Student: How does a binder cover an exposed patch of aromatic rings and methionine while accommodating the charged side chains around it? That is the problem posed by this C-type lectin-like protein from Testudinoidea.

The target sequence: MEPVTYFSLCLLGCLICSHSLAAPPLSAGAQAVACPTGWFSFHDTCYRFFYQEKNWMEAEAHCQHQRHGAHLISIQSPGENKMLAHYIKEYHKKNRAVWIGLSDPTEDQGWRWTDNSMLSFTAWEKGQPNNLKANEHCAGSSPDSGFQKWHDYPCEERFSFICKHKP

The starting minibinder, of 70 residues: MAPSIVAQLFRLAEQGLSKEERRRALGLSPEEIYRLLKRRFPNDPEAIEVLLEFVMSEEEAKELMRRMSQ

Co-folded model of the target and the binder:
């Protein structure tokens, strides 16, 4: 029994069309990355703010349940950081910290992005992370900095958050 | 109160519109958008560039900023 011989696409009306459709697409023009409704696209990545305040672990789980491969945001460049600061401040008008996907899961200052992106760009505010009372192992964008700088916070704090998904 | 140019850019970006469609929905020329952003961020060209990229390519944003600075 050969799987190749079982094809519903071999209905007489579709055989030649299937062969023609196998020809390379003529248009390879740049297309905007399609993000789900309520997500916005920037540099081929989708982002969404969630105003319902959650602790860091709940926020990360929420992002993962939105789409496969979604996580709390990783911030990889100064431009991305500025864009997100304006998104939080100007569009959502927040005045509390906002969770980002940076955490110290081994509690030894080994900070890492939950989406496993390389930690090369940082925007810690001066004197941060300070691990206040040895109990601050998650990071958020600070309202006092206009959301352009990061602080560490207790992971049990409840903040709004942003999810990121690269389709 | 009329929404700022920044808020309008994010609102349009959340509607699944292409960059071209967002610009058309604003009803503004690229130069008009630049001038609004420059007024908002007079000393922050990186903010202007990154926000222009909601309605044009990175290359187009850099060229517009170069042209508008002459």
């Amino acid at each position: 029994m050969e799987p190749v011989t079982y094809f519903s696409l071999c209905l007489l009306g579709c055989l030649i069309c299937s062969h023609s459709l196998a020809a390379p697409p003529l248009s390879a023009g740049a297309q905007a990355v399609a993000c789900p409704t309520g997500w916005f696209s920037f540099h081929d990545t989708c982002y969404r703010f969630f105003y319902q305040e959650k602790n860091w672990m709940e926020a990360e789980a929420h992002c993962q349940h939105q789409r496969h491969g979604a996580h709390l945001i990783s911030i990889q460049s100064p431009g991305e950081n500025k864009m997100l600061a304006h998104y939080i401040k100007e569009y959502h008008k927040k005045n509390r910290a906002v969770w980002i996907g940076l955490s110290d899961p081994t509690e030894d200052q080994g900070w890492r992005w939950t989406d496993n992106s390389m930690l090369s760009f940082t925007a810690w505010e001066k004197g941060q992370p300070n691990n206040l009372k040895a109990n601050e192992h998650c990071a958020g964008s600070s309202p006092d900095s206009g959301f352009q700088k990061w602080h560490d916070y207790p992971c049990e704090e409840r903040f709004s958050f942003i999810c990121k998904h690269k389709p | 109160m009329a929404p700022s140019i920044v808020a309008q850019l994010f609102r349009l970006a959340e509607q699944g519109l292409s960059k071209e469609e967002r610009r058309r929905a604003l009803g503004l020329s690229p130069e008009e958008i630049y001038r609004l952003l420059k007024r908002r961020f007079p000393n922050d060209p990186e903010a202007i560039e990154v926000l222009l990229e909601f309605v044009m390519s990175e290359e187009e944003a850099k060229e517009l900023m170069r042209r508008m600075s002459q």

Tutor: Binder helices 1 and 4 cover the target's Phe40, Phe42 and Met83, with its Lys82, His86 and Glu90 nearby. All structures and binding outcomes here are computed predictions, untested by experiment.

Student: What happens if binder phenylalanine 10, in helix 1, goes to tyrosine?

Tutor: The mutant is predicted to bind more weakly. Both rings lie against target Phe40, Met83, His86, Tyr87 and Tyr91. The hydroxyl adds a hydrogen bond to the Met83 backbone, which may not repay the cost of burying it. The starting design remains the parent, our best so far.

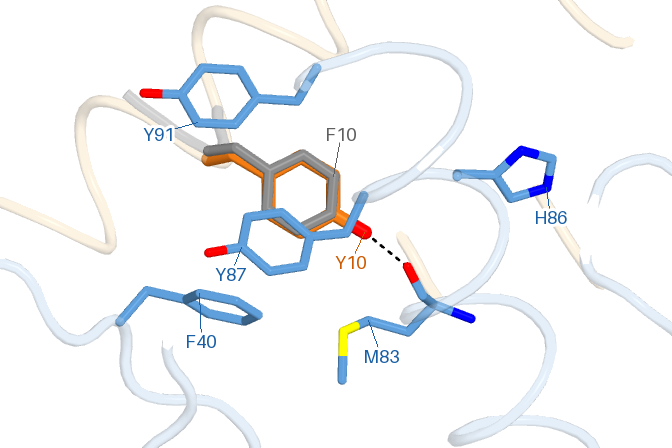
Phenylalanine 10 (old, gray) to tyrosine (new, orange) is shown with target Phe40, Met83 and Tyr87 (blue). Dashes in these pictures mark polar contacts in a single prediction; the description keeps to bonds found in a majority of the models.

Student: And valine 6 to histidine, alanine 47 to tryptophan and glutamate 53 to leucine?

Tutor: Predicted binding is far weaker, with no reliable placement of the binder. In the parent these positions meet target Glu90, Lys82 and His43, respectively. Tryptophan might crowd helix 4 against the target, but any of the replacements could be responsible.

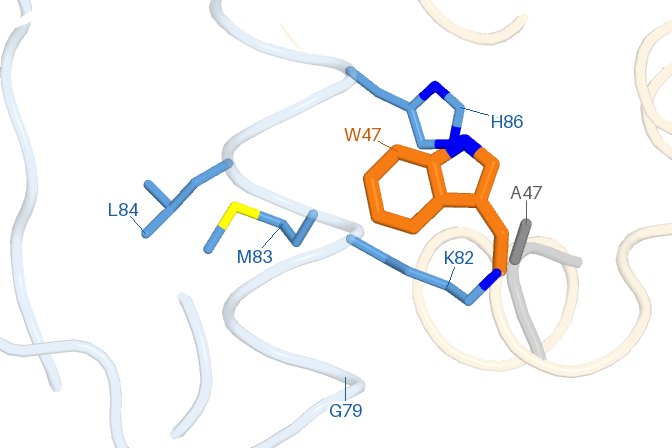
Alanine 47 to tryptophan is overlaid on the parent's pose, near target Lys82, Met83 and His86.

Student: What about alanine 7 to arginine, glutamate 58 to proline and glutamate 59 to alanine?

Tutor: This mutant is predicted to bind far more tightly and becomes the parent. Position 7 trades contact with target Tyr91 for a salt bridge to Glu90 and a hydrogen bond to its backbone. In helix 5, previously out of contact, Pro58 meets target His43 while Ala59 stays free. Binder Ala13 and Arg22 also gain hydrogen bonds to the target's Ser41 backbone. No single replacement can take the credit.

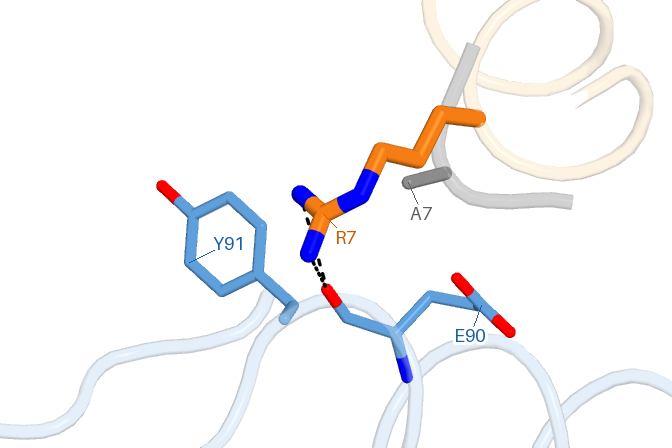
Alanine 7 to arginine appears beside target Glu90 and Tyr91.

Student: Glutamate 14 to alanine, leucine 17 to lysine and leucine 36 to alanine?

Tutor: Predicted binding hardly changes, so the parent stays. Alanine touches target Phe40 as glutamate does, and the other positions make no lasting contact either way. Binder Arg22 loses its bond to target Ser41, which suggests that bond is dispensable.

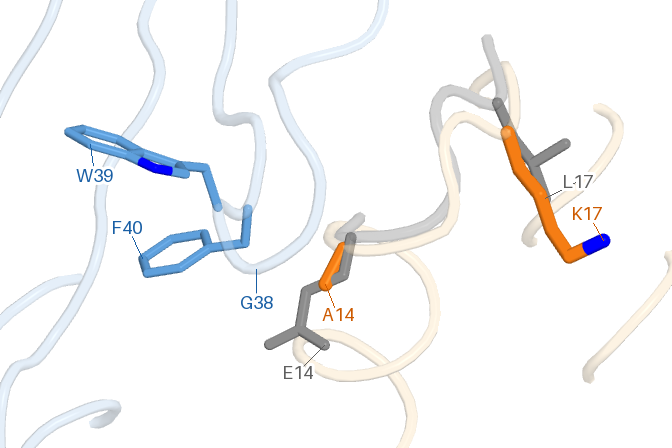
Glutamate 14 to alanine and leucine 17 to lysine appear with target Trp39 and Phe40.

Student: What does aspartate 44 to alanine do?

Tutor: It is predicted to bind far more weakly. This loop aspartate forms a salt bridge with target Lys82, whereas alanine makes no persistent contact, so the charge pair probably matters.

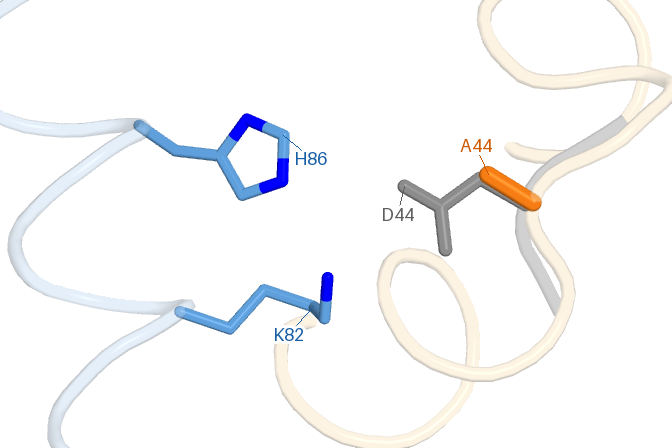
Aspartate 44 to alanine is drawn with target Lys82 and His86.

Student: And arginine 22 to histidine, aspartate 44 to tryptophan and alanine 47 to aspartate?

Tutor: Weaker binding is predicted. Positions 22 and 44 let go of target Ser41 and Lys82. Asp47 takes over the Lys82 salt bridge and hydrogen-bonds to target His86, but binder Val50 and Phe54 lose some hydrophobic contact. Relocating the charge apparently cannot cover these losses.

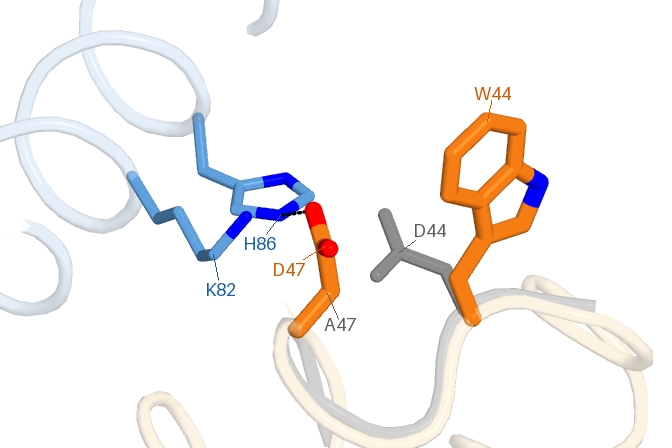
Alanine 47 to aspartate and aspartate 44 to tryptophan appear with target Lys82 and His86.

Student: How about arginine 7 to leucine?

Tutor: It is predicted to bind about as tightly, and arginine is kept. The bonds to target Glu90 disappear, while Leu7 and binder Phe10 settle against target Tyr91. Hydrophobic contact seems able to substitute for the polar ones.

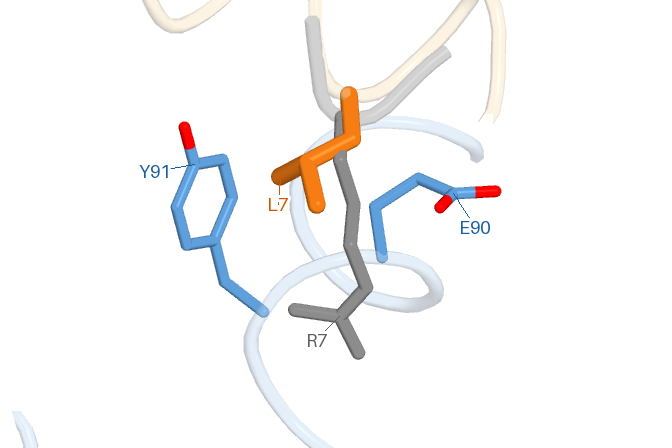
Arginine 7 to leucine is shown beside target Glu90 and Tyr91.

Student: Arginine 7 to serine, alanine 47 to glutamate and valine 50 to isoleucine?

Tutor: Together they give far weaker predicted binding. Serine only grazes target Glu90, and isoleucine lacks valine's contact with target Met83. Glu47 hydrogen-bonds to target His86, but binder Ala13 loses its backbone bond to target Ser41. The blame cannot be apportioned.

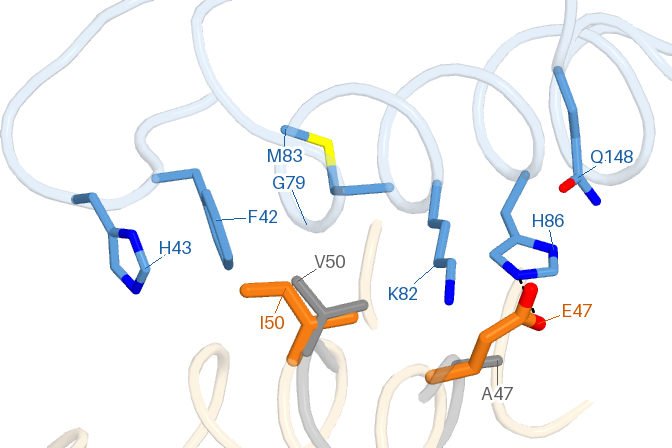
Valine 50 to isoleucine and alanine 47 to glutamate appear with target Phe42, Met83 and His86.

Student: What of phenylalanine 41 to asparagine, valine 50 to tyrosine and glutamate 53 to glutamine?

Tutor: That mutant is predicted to bind more weakly. Loop residue 41 exchanges ring contact with target His86 for a hydrogen bond. Tyr50 keeps valine's partners and adds target Glu80, while Gln53 still holds target Phe42 and His43. Losing the ring may hurt, but the contacts give no clear cause.

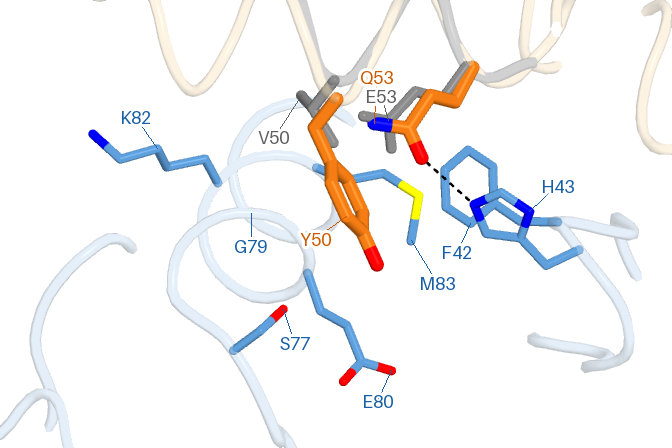
Valine 50 to tyrosine and glutamate 53 to glutamine appear with target Phe42, His43 and Glu80.

Student: Glycine 16 to tyrosine, in the loop after helix 1?

Tutor: Binding is predicted to be far weaker. Neither residue has a stable target contact, yet the binder shifts and its Arg22 releases target Ser41. Perhaps the loop needs a backbone shape that glycine adopts more easily.

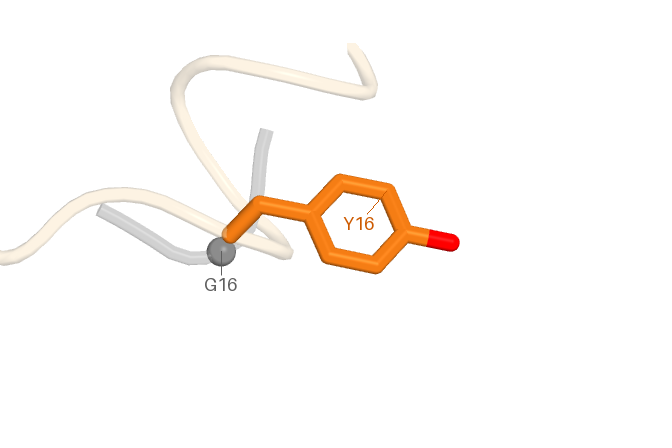
Glycine 16 to tyrosine is shown with the parent overlaid on the new pose and no target residue nearby.

Student: And valine 6 to tyrosine, arginine 7 to methionine and glutamate 53 to arginine?

Tutor: This one is predicted to bind far more weakly, and no trustworthy pose emerges. It removes the arginine paired with target Glu90 and reverses the charge beside target His43, but without a pose any explanation is tentative.

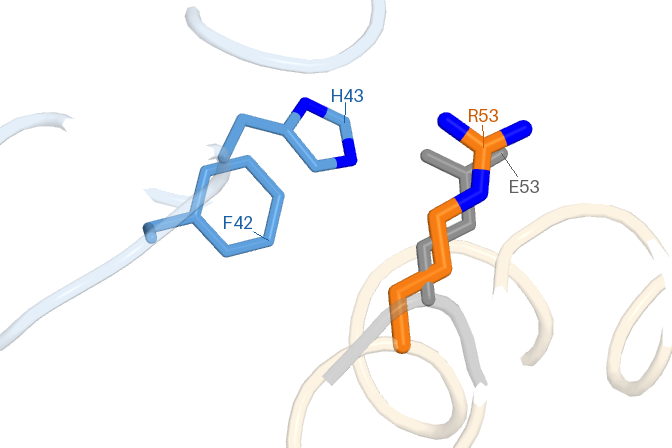
Glutamate 53 to arginine is drawn with target Phe42 and His43.

Student: What about leucine 17 to tyrosine?

Tutor: The prediction is far weaker binding, which the contacts don't explain. Neither loop residue steadily touches the target. Binder Arg22 loses its hydrogen bond, but that also happens harmlessly in the mutant containing Lys17.

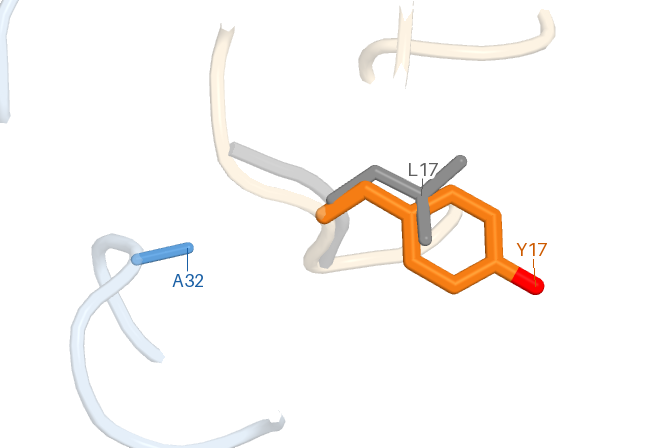
Leucine 17 to tyrosine is shown with target Ala32.

Student: Phenylalanine 10 to methionine?

Tutor: It is predicted to bind far more weakly. Methionine reaches target Tyr87 and Tyr91 but abandons Phe40, Met83 and His86. A flexible chain apparently cannot fill this hollow as a broad ring does.

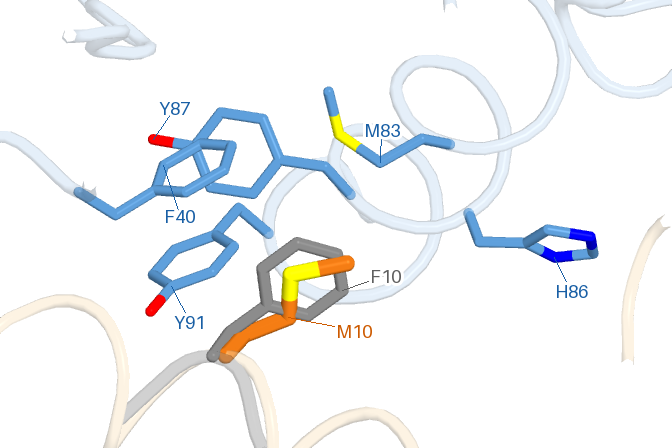
Phenylalanine 10 to methionine appears among target Phe40, Met83, His86, Tyr87 and Tyr91.

Student: Valine 50 to glutamine, in helix 4?

Tutor: Predicted binding becomes far weaker, and the binder's position is uncertain. Valine rests on target Phe42, Gly79 and Met83, a largely nonpolar surface where an amide would probably lack hydrogen-bond partners.

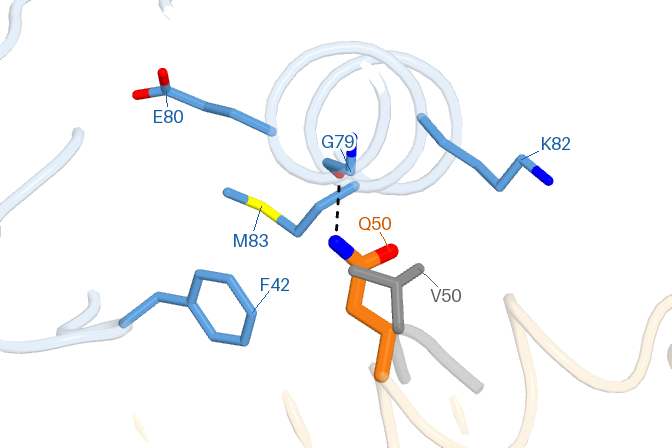
Valine 50 to glutamine is drawn with target Phe42, Gly79 and Met83.

Student: And alanine 47 to serine?

Tutor: This mutant is predicted to bind more tightly and becomes the parent. Alanine touches target Lys82 and His86; serine leaves Lys82 and adds a hydrogen bond to His86. Binder Leu51 also meets that histidine, and binder Phe10 regains target Tyr91. A small hydroxyl seems to fit without disturbing its neighbours. Aspartate and glutamate also bond to His86, but their accompanying replacements prevent a fair comparison.

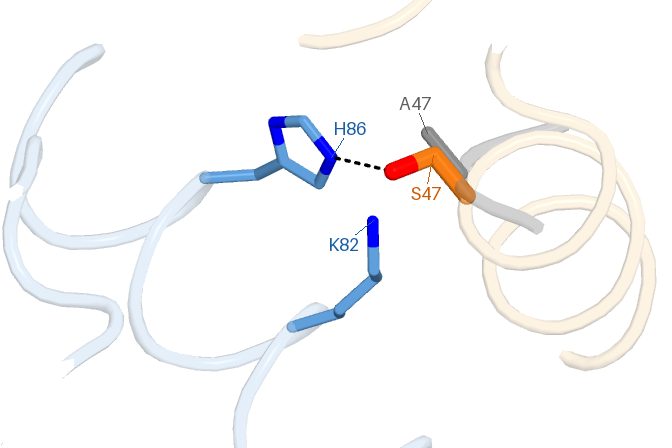
Alanine 47 to serine is shown beside target Lys82 and His86.

Student: Phenylalanine 10 to methionine, aspartate 44 to threonine and glutamate 46 to asparagine?

Tutor: Far weaker binding is expected. Met10 loses target Phe40 and Met83, and Thr44 loses the salt bridge to target Lys82, though Asn46 still touches that lysine. Both losses echo costly single replacements.

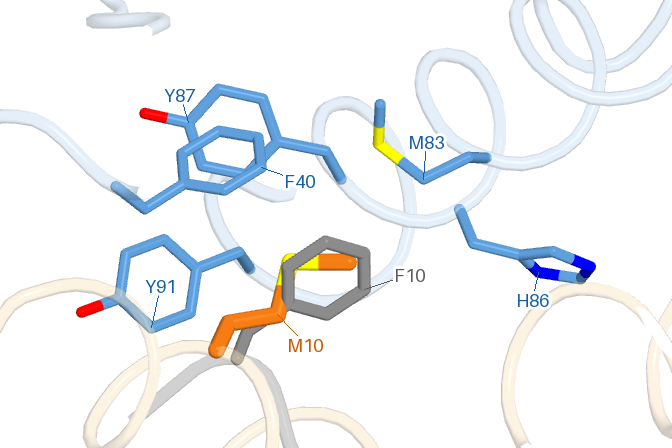
Phenylalanine 10 to methionine is drawn with target Phe40, Met83 and His86.

Student: What about phenylalanine 10 to leucine, alanine 13 to serine and valine 50 to isoleucine?

Tutor: The combination is predicted to bind far more weakly. Leu10 gains target Glu90 but leaves Phe40, Met83 and His86. Ser13 keeps the backbone bond to target Ser41 but loses Phe40, and Ile50 again misses target Met83. Poorer coverage of the hydrophobic patch is the likely cause.

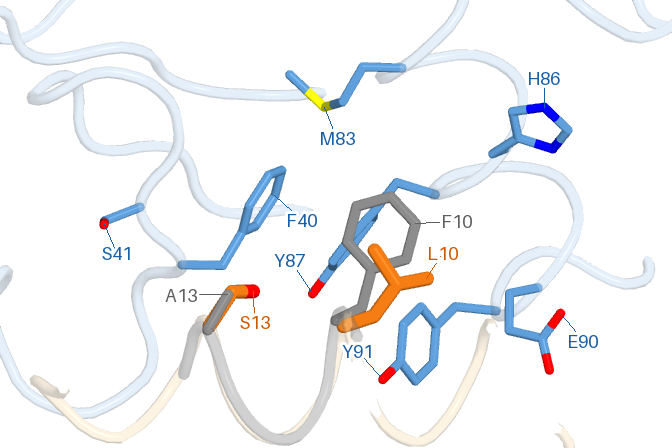
Phenylalanine 10 to leucine and alanine 13 to serine appear with target Phe40, Ser41 and Met83.

Student: And glutamate 14 to tryptophan?

Tutor: It is predicted to bind more weakly. Glutamate touches only target Phe40, while tryptophan also reaches Gly38, Trp39, Tyr87 and Tyr91 and hydrogen-bonds to the Gly38 backbone. However, binder Val50 loses target Met83, and binder Phe54 loses target Phe40. Bulk at the edge may loosen the centre.

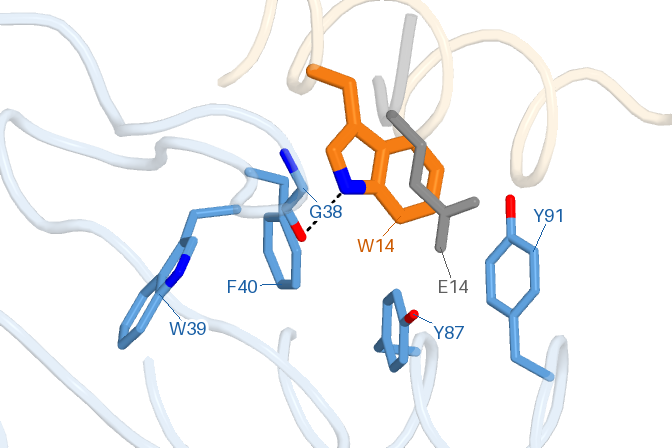
Glutamate 14 to tryptophan is shown with target Gly38, Trp39 and Phe40.

Student: Which design comes out best?

Tutor: The one carrying alanine 7 to arginine, alanine 47 to serine, glutamate 58 to proline and glutamate 59 to alanine. It is predicted to bind far more tightly than the start, with a confidently modelled interface.

Its sequence: MAPSIVRQLFRLAEQGLSKEERRRALGLSPEEIYRLLKRRFPNDPESIEVLLEFVMSPAEAKELMRRMSQ

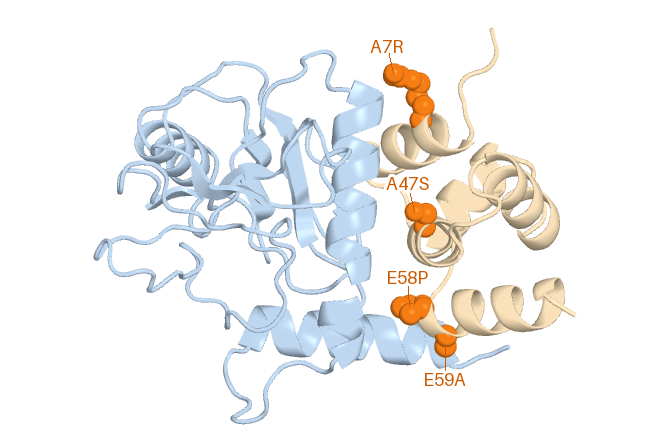
The complex shows the target in pale blue, the binder in pale orange and the changed side chains as orange spheres.

Student: So what does this target want from a binder?

Tutor: The predictions favor a close-fitting hydrophobic centre, with binder Phe10, Val50 and Phe54 covering target Phe40, Phe42 and Met83. Around it, they favor aspartate at 44 for target Lys82 and a small hydroxyl at 47 for target His86. Position 7 accepts arginine or leucine beside target Glu90 and Tyr91. Binder Ala13 bonds to target Ser41, and binder Glu53 and Pro58 meet target His43, though their separate contributions are unknown.

They disfavor altering the ring at 10, putting an amide at 50, removing the charge at 44, or adding large aromatics at 14, 16 or 17, even where the side chain has no steady contact with the target.